Biochemist: The target is an esterase, with this sequence: MSKTLMDSLGIELLEMTEDKVVATMPVDERTHQPFGFLHGGASVALAETVASVGSYNLIDQEKCICFGLEINANHIRSKQDGIVTAIGTPIHRGQSTMVWDIRIIDENDELLCISRCTVAIKEKREK

The starting minibinder is: MDELLELLRRGYPPEWVRALARLLERLREMARSPDPAARREAVAQYRRLATVAVRATGDEERARRALRRLLREAQ

Predicted starting complex, target first:
């Protein structure tokens, strides 16, 4: 089986609907930065995963592909262990792009990170 | 075999299918819970996932059968 970043970081899907994707990620040696805090880049990878799954759910999968165009994040609080939860919802659904709002929270619903991700939509090439 | 998972296999990359299989197992366990609130939540989440699977595959009949089976288990 192929192993991807989602597997390497321990990302799990908790909920998937037409207008929301929820995923979790552990805070441990897979996702730590050198001083033992959750790596900001791991949080961004979780956010982009959520936006990618959500966008794929909303496109015509036979005719289109989607991929990340831009992502930004503000890291509000640190965390050393446990589990974080990302909640992604679409805020713009266009023909060529989607924009997702992603909030990452701890076990007490306290905000750790706020992210926006722009996903590009392109038609598959025919052969 | 969970028919909804079979639909998702047709439309999604294998890594996401593995994650969705774990989610579906949790929902089926919740649907058999003695707690009525847990059963209702499982049905609600499963129905929303079935909508996604129909969007991905166009197979409304198989998704409907999968949902009816879950509803019987949740009674």
């Amino acid at each position: 089986m192929s192993k991807t970043l989602m597997d390497s970081l321990g990302i799990e899907l908790l909920e998937m609907t037409e207008d929301k994707v929820v995923a979790t990620m552990p805070v441990d040696e897979r996702t730590h930065q050198p001083f033992g805090f959750l790596h900001g880049g791991a949080s961004v990878a979780l956010a982009e995963t959520v936006a990618s799954v959500g966008s794929y759910n909303l496109i015509d999968q036979e005719k289109c592909i989607c991929f990340g165009l831009e992502i930004n994040a503000n890291h509000i609080r640190s965390k050393q262990d446990g589990i974080v939860t990302a909640i992604g919802t679409p805020i713009h659904r266009g023909q060529s792009t989607m924009v997702w709002d992603i909030r990452i929270i701890d076990e007490n619903d306290e905000l750790l990170c706020i992210s926006r991700c722009t996903v590009a939509i392109k038609e598959k090439r025919e052969k | 075999m969970d028919e909804l998972l079979e639909l998702l296999r047709r439309g999604y990359p294998p890594e996401w299918v593995r994650a969705l299989a774990r989610l579906l197992e949790r929902l089926r366990e919740m649907a058999r819970s003695p707690d009525p609130a847990a059963r209702r939540e499982a049905v609600a989440q499963y129905r929303r996932l079935a909508t996604v699977a129909v969007r991905a595959t166009g197979d409304e009949e198989r998704a409907r059968r999968a949902l009816r089976r879950l509803l019987r288990e949740a009674q």

Structural biologist: All the structures and binding effects we discuss are predicted rather than measured.

Biochemist: What happens with L20V/A56G in the binder?

Structural biologist: This candidate is far inferior by the score to its parent, the starting design. L20, on helix 2, rests against target L13 and M16, while A56, on helix 3, only grazes target Q61. With both mutations, no reliable complex is predicted. Valine may fall short of that hydrophobic patch, or glycine may loosen the helix.

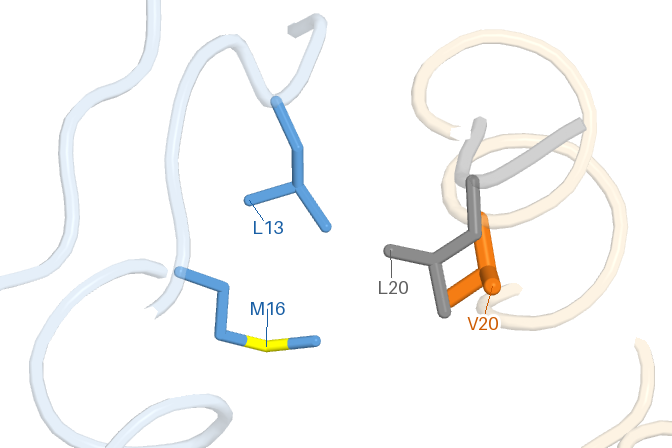
L20V beside target L13 and M16, with the old side chain gray, the new one orange and target residues blue. Each close-up shows one of several predicted models, with close polar atoms joined by dashes; the discussion ignores those that don't recur across predictions.

Biochemist: How about E15R/V52E?

Structural biologist: The pair is expected to hurt badly. Binder E15, on helix 2, hydrogen-bonds to target T4 and touches M6, while V52, on helix 3, lies against target T17, E18 and N57. The candidate cannot be placed with confidence. A glutamate next to target E18 could be repelled, though the arginine may share the blame.

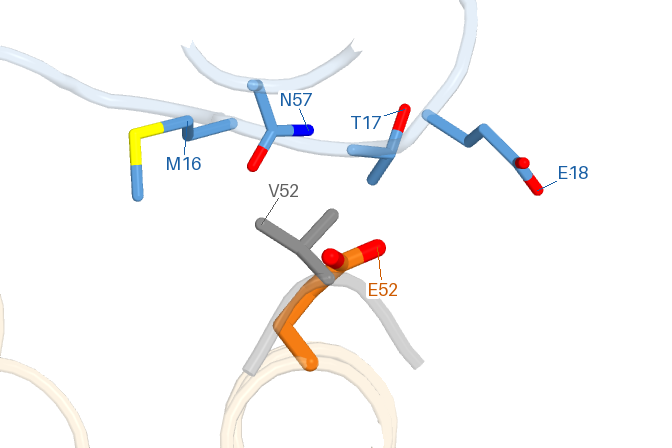
V52E with target M16, T17, E18 and N57.

Biochemist: And R22V, on helix 2?

Structural biologist: It is expected to reduce affinity sharply. The arginine lies along target E12 and forms a salt bridge with it, and with valine the binding mode becomes uncertain. That suggests this position needs charge, reach or both.

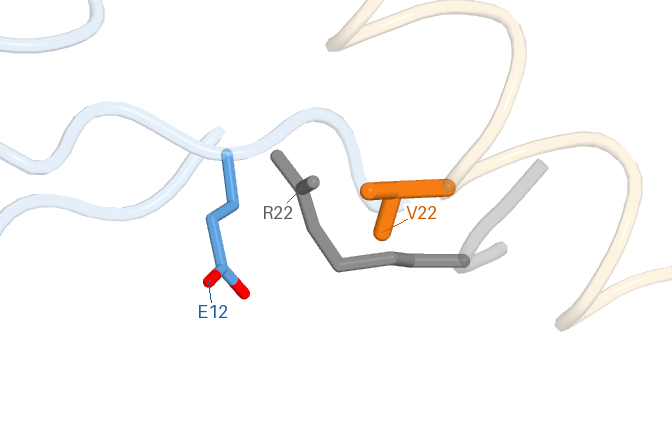
R22V beside target E12.

Biochemist: What does R48H do on helix 3?

Structural biologist: It is about level by the score, so the parent stays. Arginine forms a salt bridge with target E15 and touches T17, whereas histidine sits against T17 and E18. Binder Q45 gains a hydrogen bond to the backbone of target M16, while binder Y12, L20 and T51 each lose packing. The gains and losses may cancel.

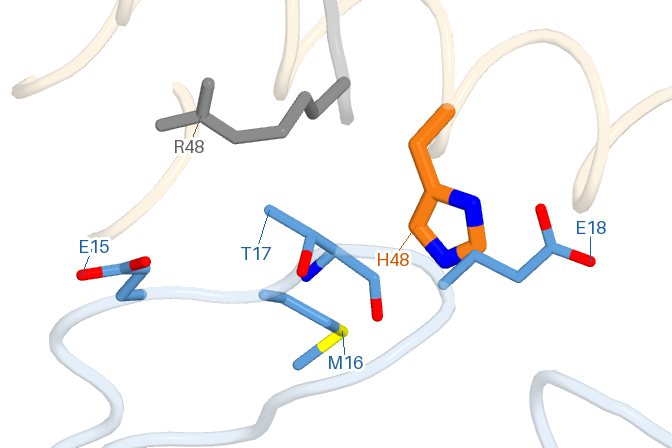
R48H with target E15, M16, T17 and E18.

Biochemist: What about L8K, on helix 1?

Structural biologist: The modelled interface deteriorates severely. Leucine only brushes target M16, yet lysine leaves no dependable bound arrangement. So slight a contact hardly explains it; perhaps a charge is unwelcome near the methionine, or disturbs the binder's own packing.

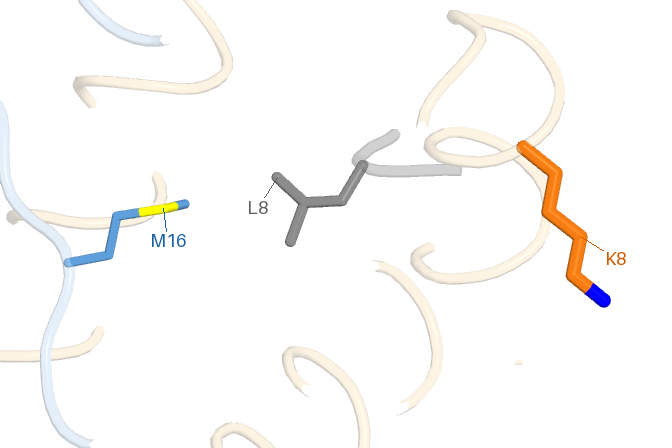
L8K laid onto the parent's pose, beside target M16.

Biochemist: How does W16F fare on helix 2?

Structural biologist: It is inferior by the score. Phenylalanine keeps tryptophan's contacts with target S52, V53 and Y56 and adds M6. Despite further gains elsewhere, the preceding binder loop suffers: G11 loses its hydrogen bond to target Y56, and Y12 lets go of target M16 and N57. The larger ring may hold that loop in position.

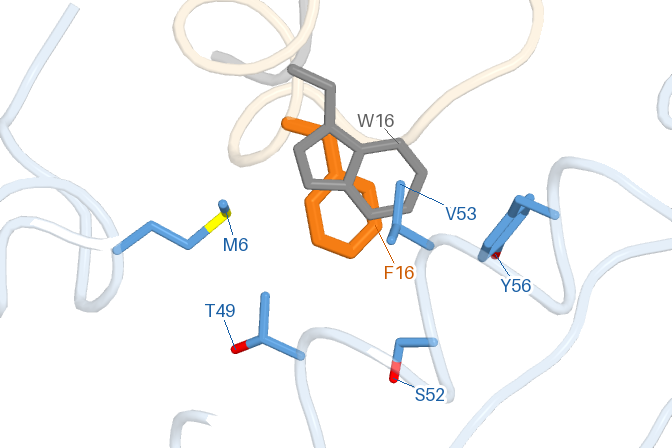
W16F among target M6, T49, S52, V53 and Y56.

Biochemist: And Y12S/T51L?

Structural biologist: Together they are expected to hurt greatly. The loop residue Y12 nestles against target M16 and Y56 and hydrogen-bonds to N57; T51, on helix 3, meets target E18. No convincing complex emerges for the candidate. Serine probably cannot replace the ring or reach as far with its hydroxyl, but its effect is not isolated.

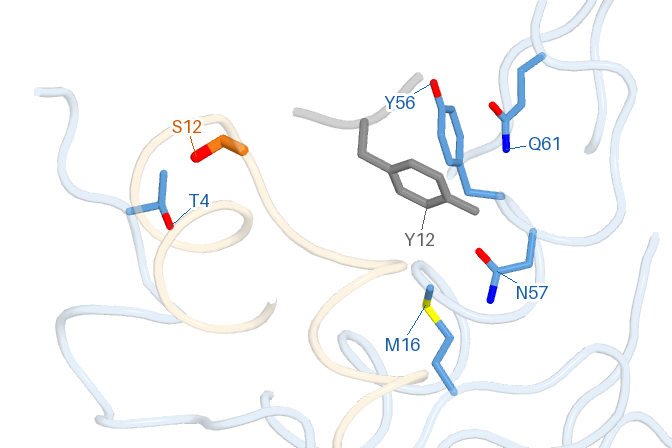
Y12S laid onto the parent's pose, with target T4, M16, Y56, N57 and Q61.

Biochemist: What about E15V, on the binder's helix 2?

Structural biologist: It is expected to enhance affinity, and this candidate becomes the parent. Valine gives up the hydrogen bond to target T4 but still fits against T4 and M6. It also removes a negative charge near target D7, and that relief plausibly outweighs the lost bond. Elsewhere, binder R55 gains packing with target E18, and binder Y12 loses it with target M16.

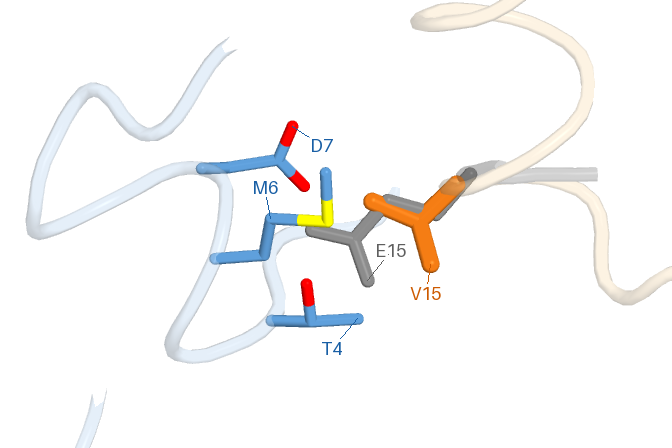
Binder E15V with target T4, M6 and D7.

Biochemist: What comes of L49F, on helix 3?

Structural biologist: The modelled interface deteriorates markedly. Leucine sits against target M16, whereas phenylalanine scarcely meets it, and binder E41 ends up near the similarly charged target E15. The rigid ring may fit this space poorly and shift the helix.

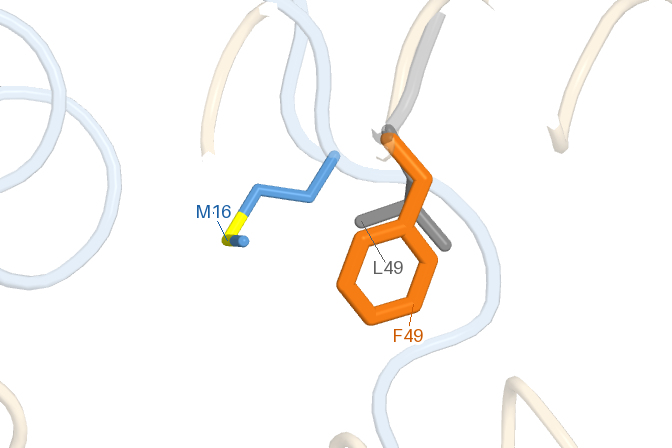
L49F beside target M16.

Biochemist: And V52I/L70F?

Structural biologist: This candidate is superior by the score, and both mutations join E15V in the parent. V52 touches target M16, T17, E18 and N57; isoleucine keeps all but E18, against which binder R55 also stops packing. Position 70, on helix 4, has no consistent target contact before or after. The contacts do not explain the gain, and neither mutation can be credited alone.

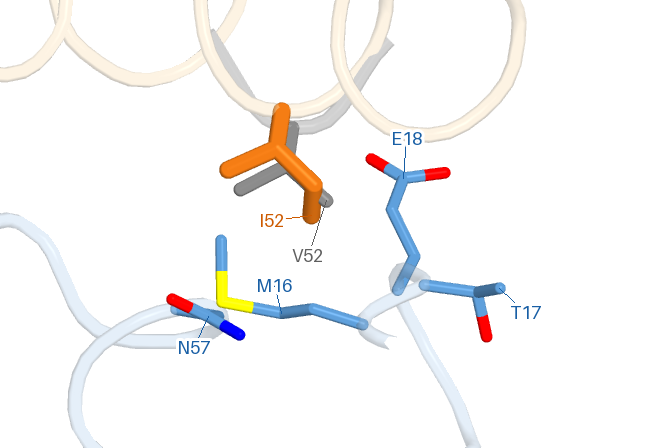
V52I with target M16, T17, E18 and N57.

Biochemist: How does Q45Y/R55L compare, with both on helix 3?

Structural biologist: It is expected to reduce affinity greatly. Q45 only skims target L14 and E15, but R55 forms a salt bridge with target E18 and hydrogen-bonds to the backbone of N57. The candidate has no trustworthy placement. Leucine can make neither bond, although the bulky tyrosine might also interfere.

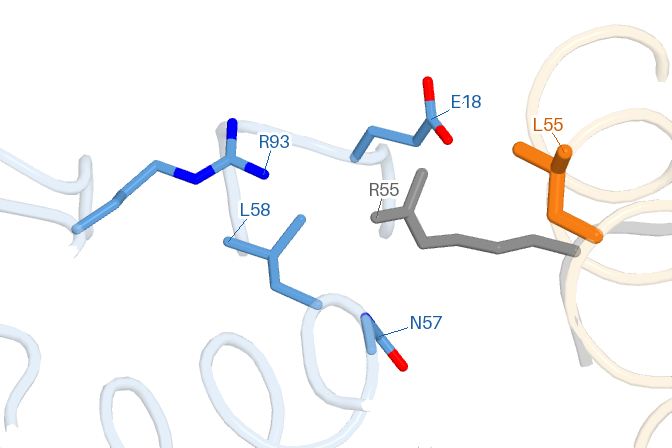
R55L laid onto the parent's pose, with target E18, N57, L58 and R93.

Biochemist: What about A44R, on the same helix?

Structural biologist: It is expected to make little difference and is not kept. Alanine has no regular partner, while arginine forms a salt bridge with target E15, near the positive target K20. Binder R48 switches from target E15 to D19, and binder R55 loses its hydrogen bond to target N57. It looks like an exchange of partners without net benefit.

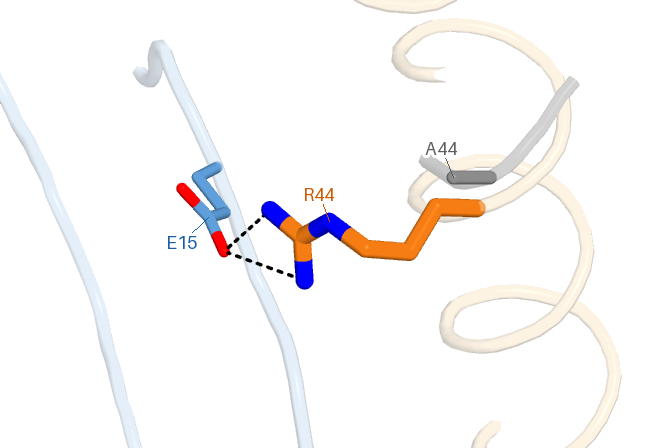
A44R beside target E15.

Biochemist: And L23I, on helix 2?

Structural biologist: It is far inferior by the score. Both isomers touch target L14. However, binder V15, W16 and L20 lose contact with target T4, S52 and L13, respectively, even as binder Y12 regains target M16. Branching closer to the backbone may change how the whole helix sits.

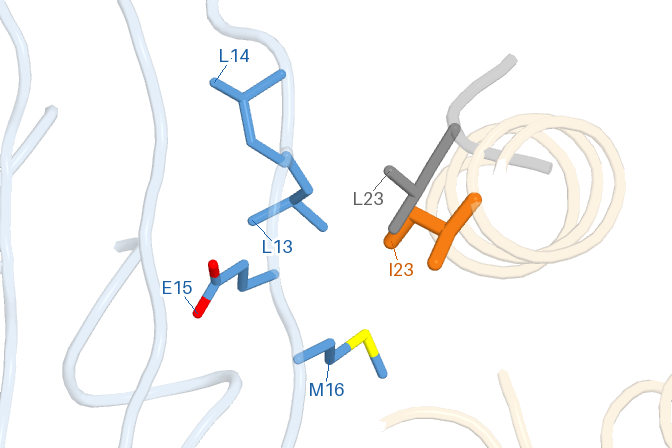
L23I with target L13, L14, E15 and M16.

Biochemist: What does P13S/W16V do?

Structural biologist: The modelled interface deteriorates drastically. P13, in the loop, has no lasting target contact, while W16 spans target M6, S52, V53 and Y56. Afterwards, the binder's position is uncertain. Valine is probably too small to cover that surface, and losing proline may also relax the loop.

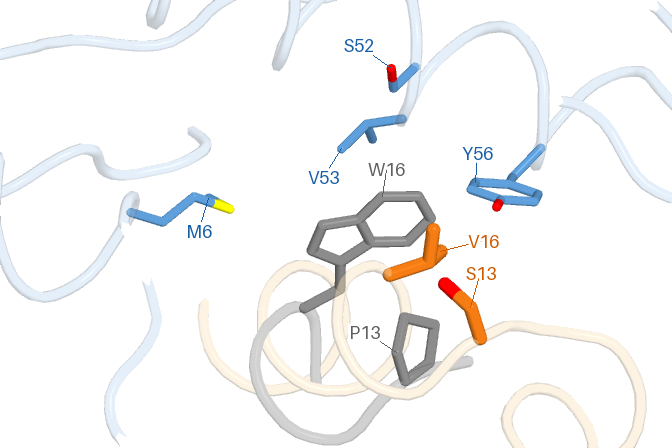
P13S/W16V with target M6, S52, V53 and Y56.

Biochemist: How about Q45V/R55T?

Structural biologist: That is expected to hurt severely. It replaces the glutamine that skirts target L14 and E15 and the arginine that bonds to target E18 and N57, and no credible complex results. Threonine lacks arginine's charge and length, and both new residues are beta-branched, which could weaken helix 3.

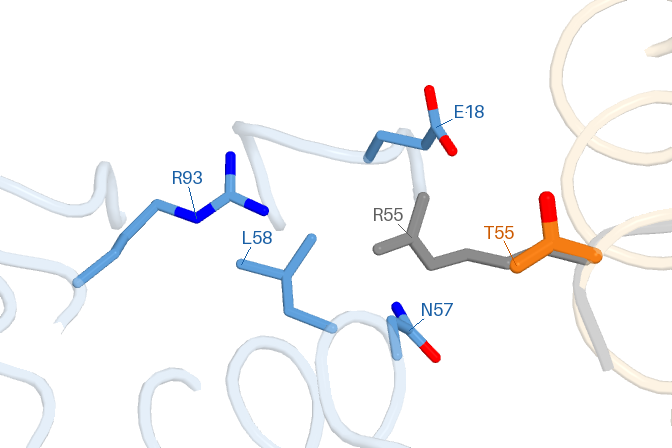
R55T laid onto the parent's pose, with target E18, N57, L58 and R93.

Biochemist: And Y12D/L23I?

Structural biologist: By the score, it is much inferior. The parent's Y12 lies against target Y56 and Q61 and hydrogen-bonds to N57 and Q61, while its L23 meets target L14. The new contacts cannot be reliably assigned. Aspartate seems a poor substitute for an aromatic ring, but L23I is very damaging alone, so the cost of Y12D is unclear.

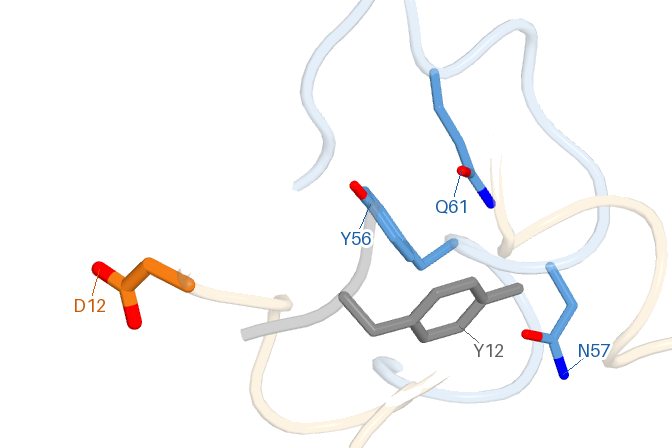
Y12D laid onto the parent's pose, with target Y56, N57 and Q61.

Biochemist: What happens with R55M/A56L?

Structural biologist: They are expected to reduce affinity steeply. R55's bonds to target E18 and N57, and A56's light touch on target Q61, give way to an unresolved binding mode. Methionine is long but cannot form the salt bridge, and leucine may crowd its surroundings. Any relief from removing a positive charge near target R93 appears insufficient.

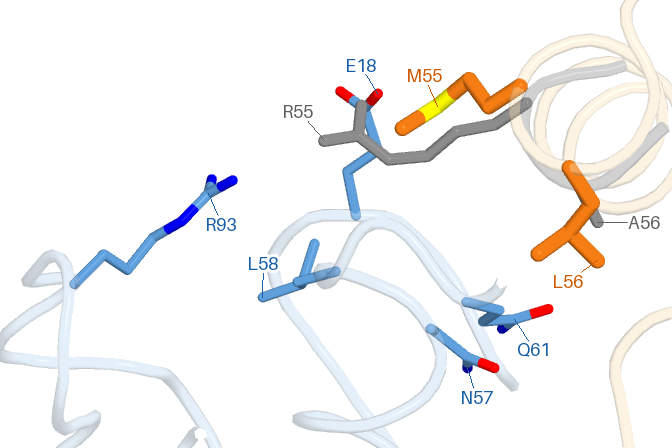
R55M/A56L with target E18, N57, L58, Q61 and R93.

Biochemist: What about G11L, in the loop?

Structural biologist: It is expected to hurt. The backbone hydrogen bond to target Y56 survives, but neighbouring Y12 loses its hold on target Q61 and leans on N57. Binder T51 leaves target E18, while binder R18 picks up target M1. Glycine may permit a loop shape that leucine strains.

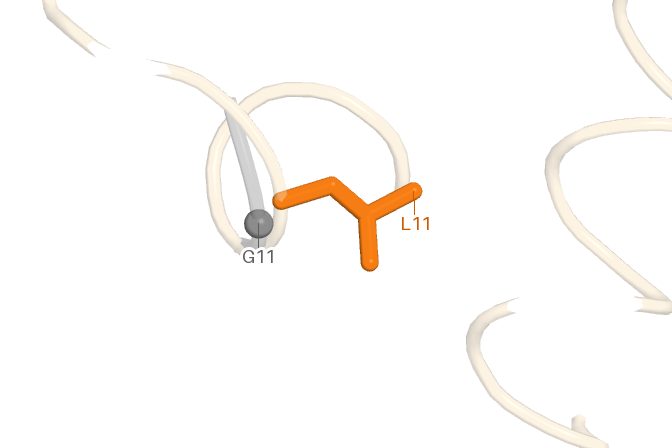
Close-up of G11L, with no target residue near enough to be drawn.

Biochemist: And L8F, on helix 1?

Structural biologist: The modelled interface improves, and the mutation is kept. In this parent, leucine makes no persistent target contact, whereas phenylalanine reaches target M16. Aromatic rings pair well with methionine, and a preference for a large nonpolar group here would also fit the result with lysine.

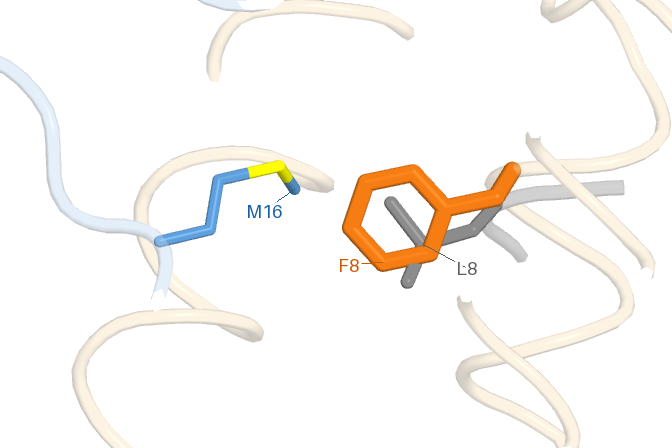
L8F beside target M16.

Biochemist: Which candidate is best overall?

Structural biologist: The one carrying L8F/E15V/V52I/L70F. It is far superior to the start by the score, and its interface is predicted with confidence. Its sequence is: MDELLELFRRGYPPVWVRALARLLERLREMARSPDPAARREAVAQYRRLATIAVRATGDEERARRALRRFLREAQ

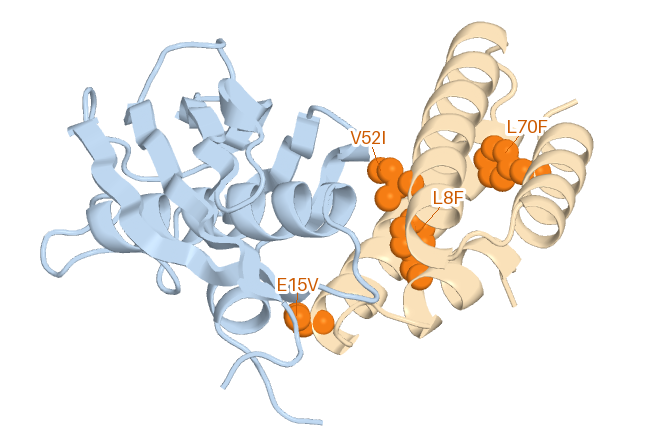
The whole final complex, with the target pale blue, the binder pale orange and side chains that differ from the start as orange spheres.

Biochemist: So what does this target want from a binder?

Structural biologist: The predictions favor nonpolar cover for target L13, L14 and M16, supplied by binder F8, A19, L20, L23, L49 and I52. Shape matters too: leucine is strongly preferred to isoleucine at 23 and to phenylalanine at 49, while an aromatic ring suits position 8.

Around target Y56, they favor a large aromatic at binder position 16, tryptophan over phenylalanine, and glycine at 11. Binder Y12 offers both a ring and hydrogen bonds there, though it is only ever changed alongside another residue. At binder position 15, near target D7, valine is preferred to an acid.

Long positive side chains suit the target's glutamates, with binder R22 facing target E12 and binder R55 facing target E18, although the case for R55 also rests on paired mutations. Binder position 48 tolerates histidine, and an extra arginine at 44 brings no clear gain. The predictions argue against lysine at 8, against shrinking the aromatic residues or removing the arginines at 22 and 55, and against treating similar hydrophobic side chains as interchangeable.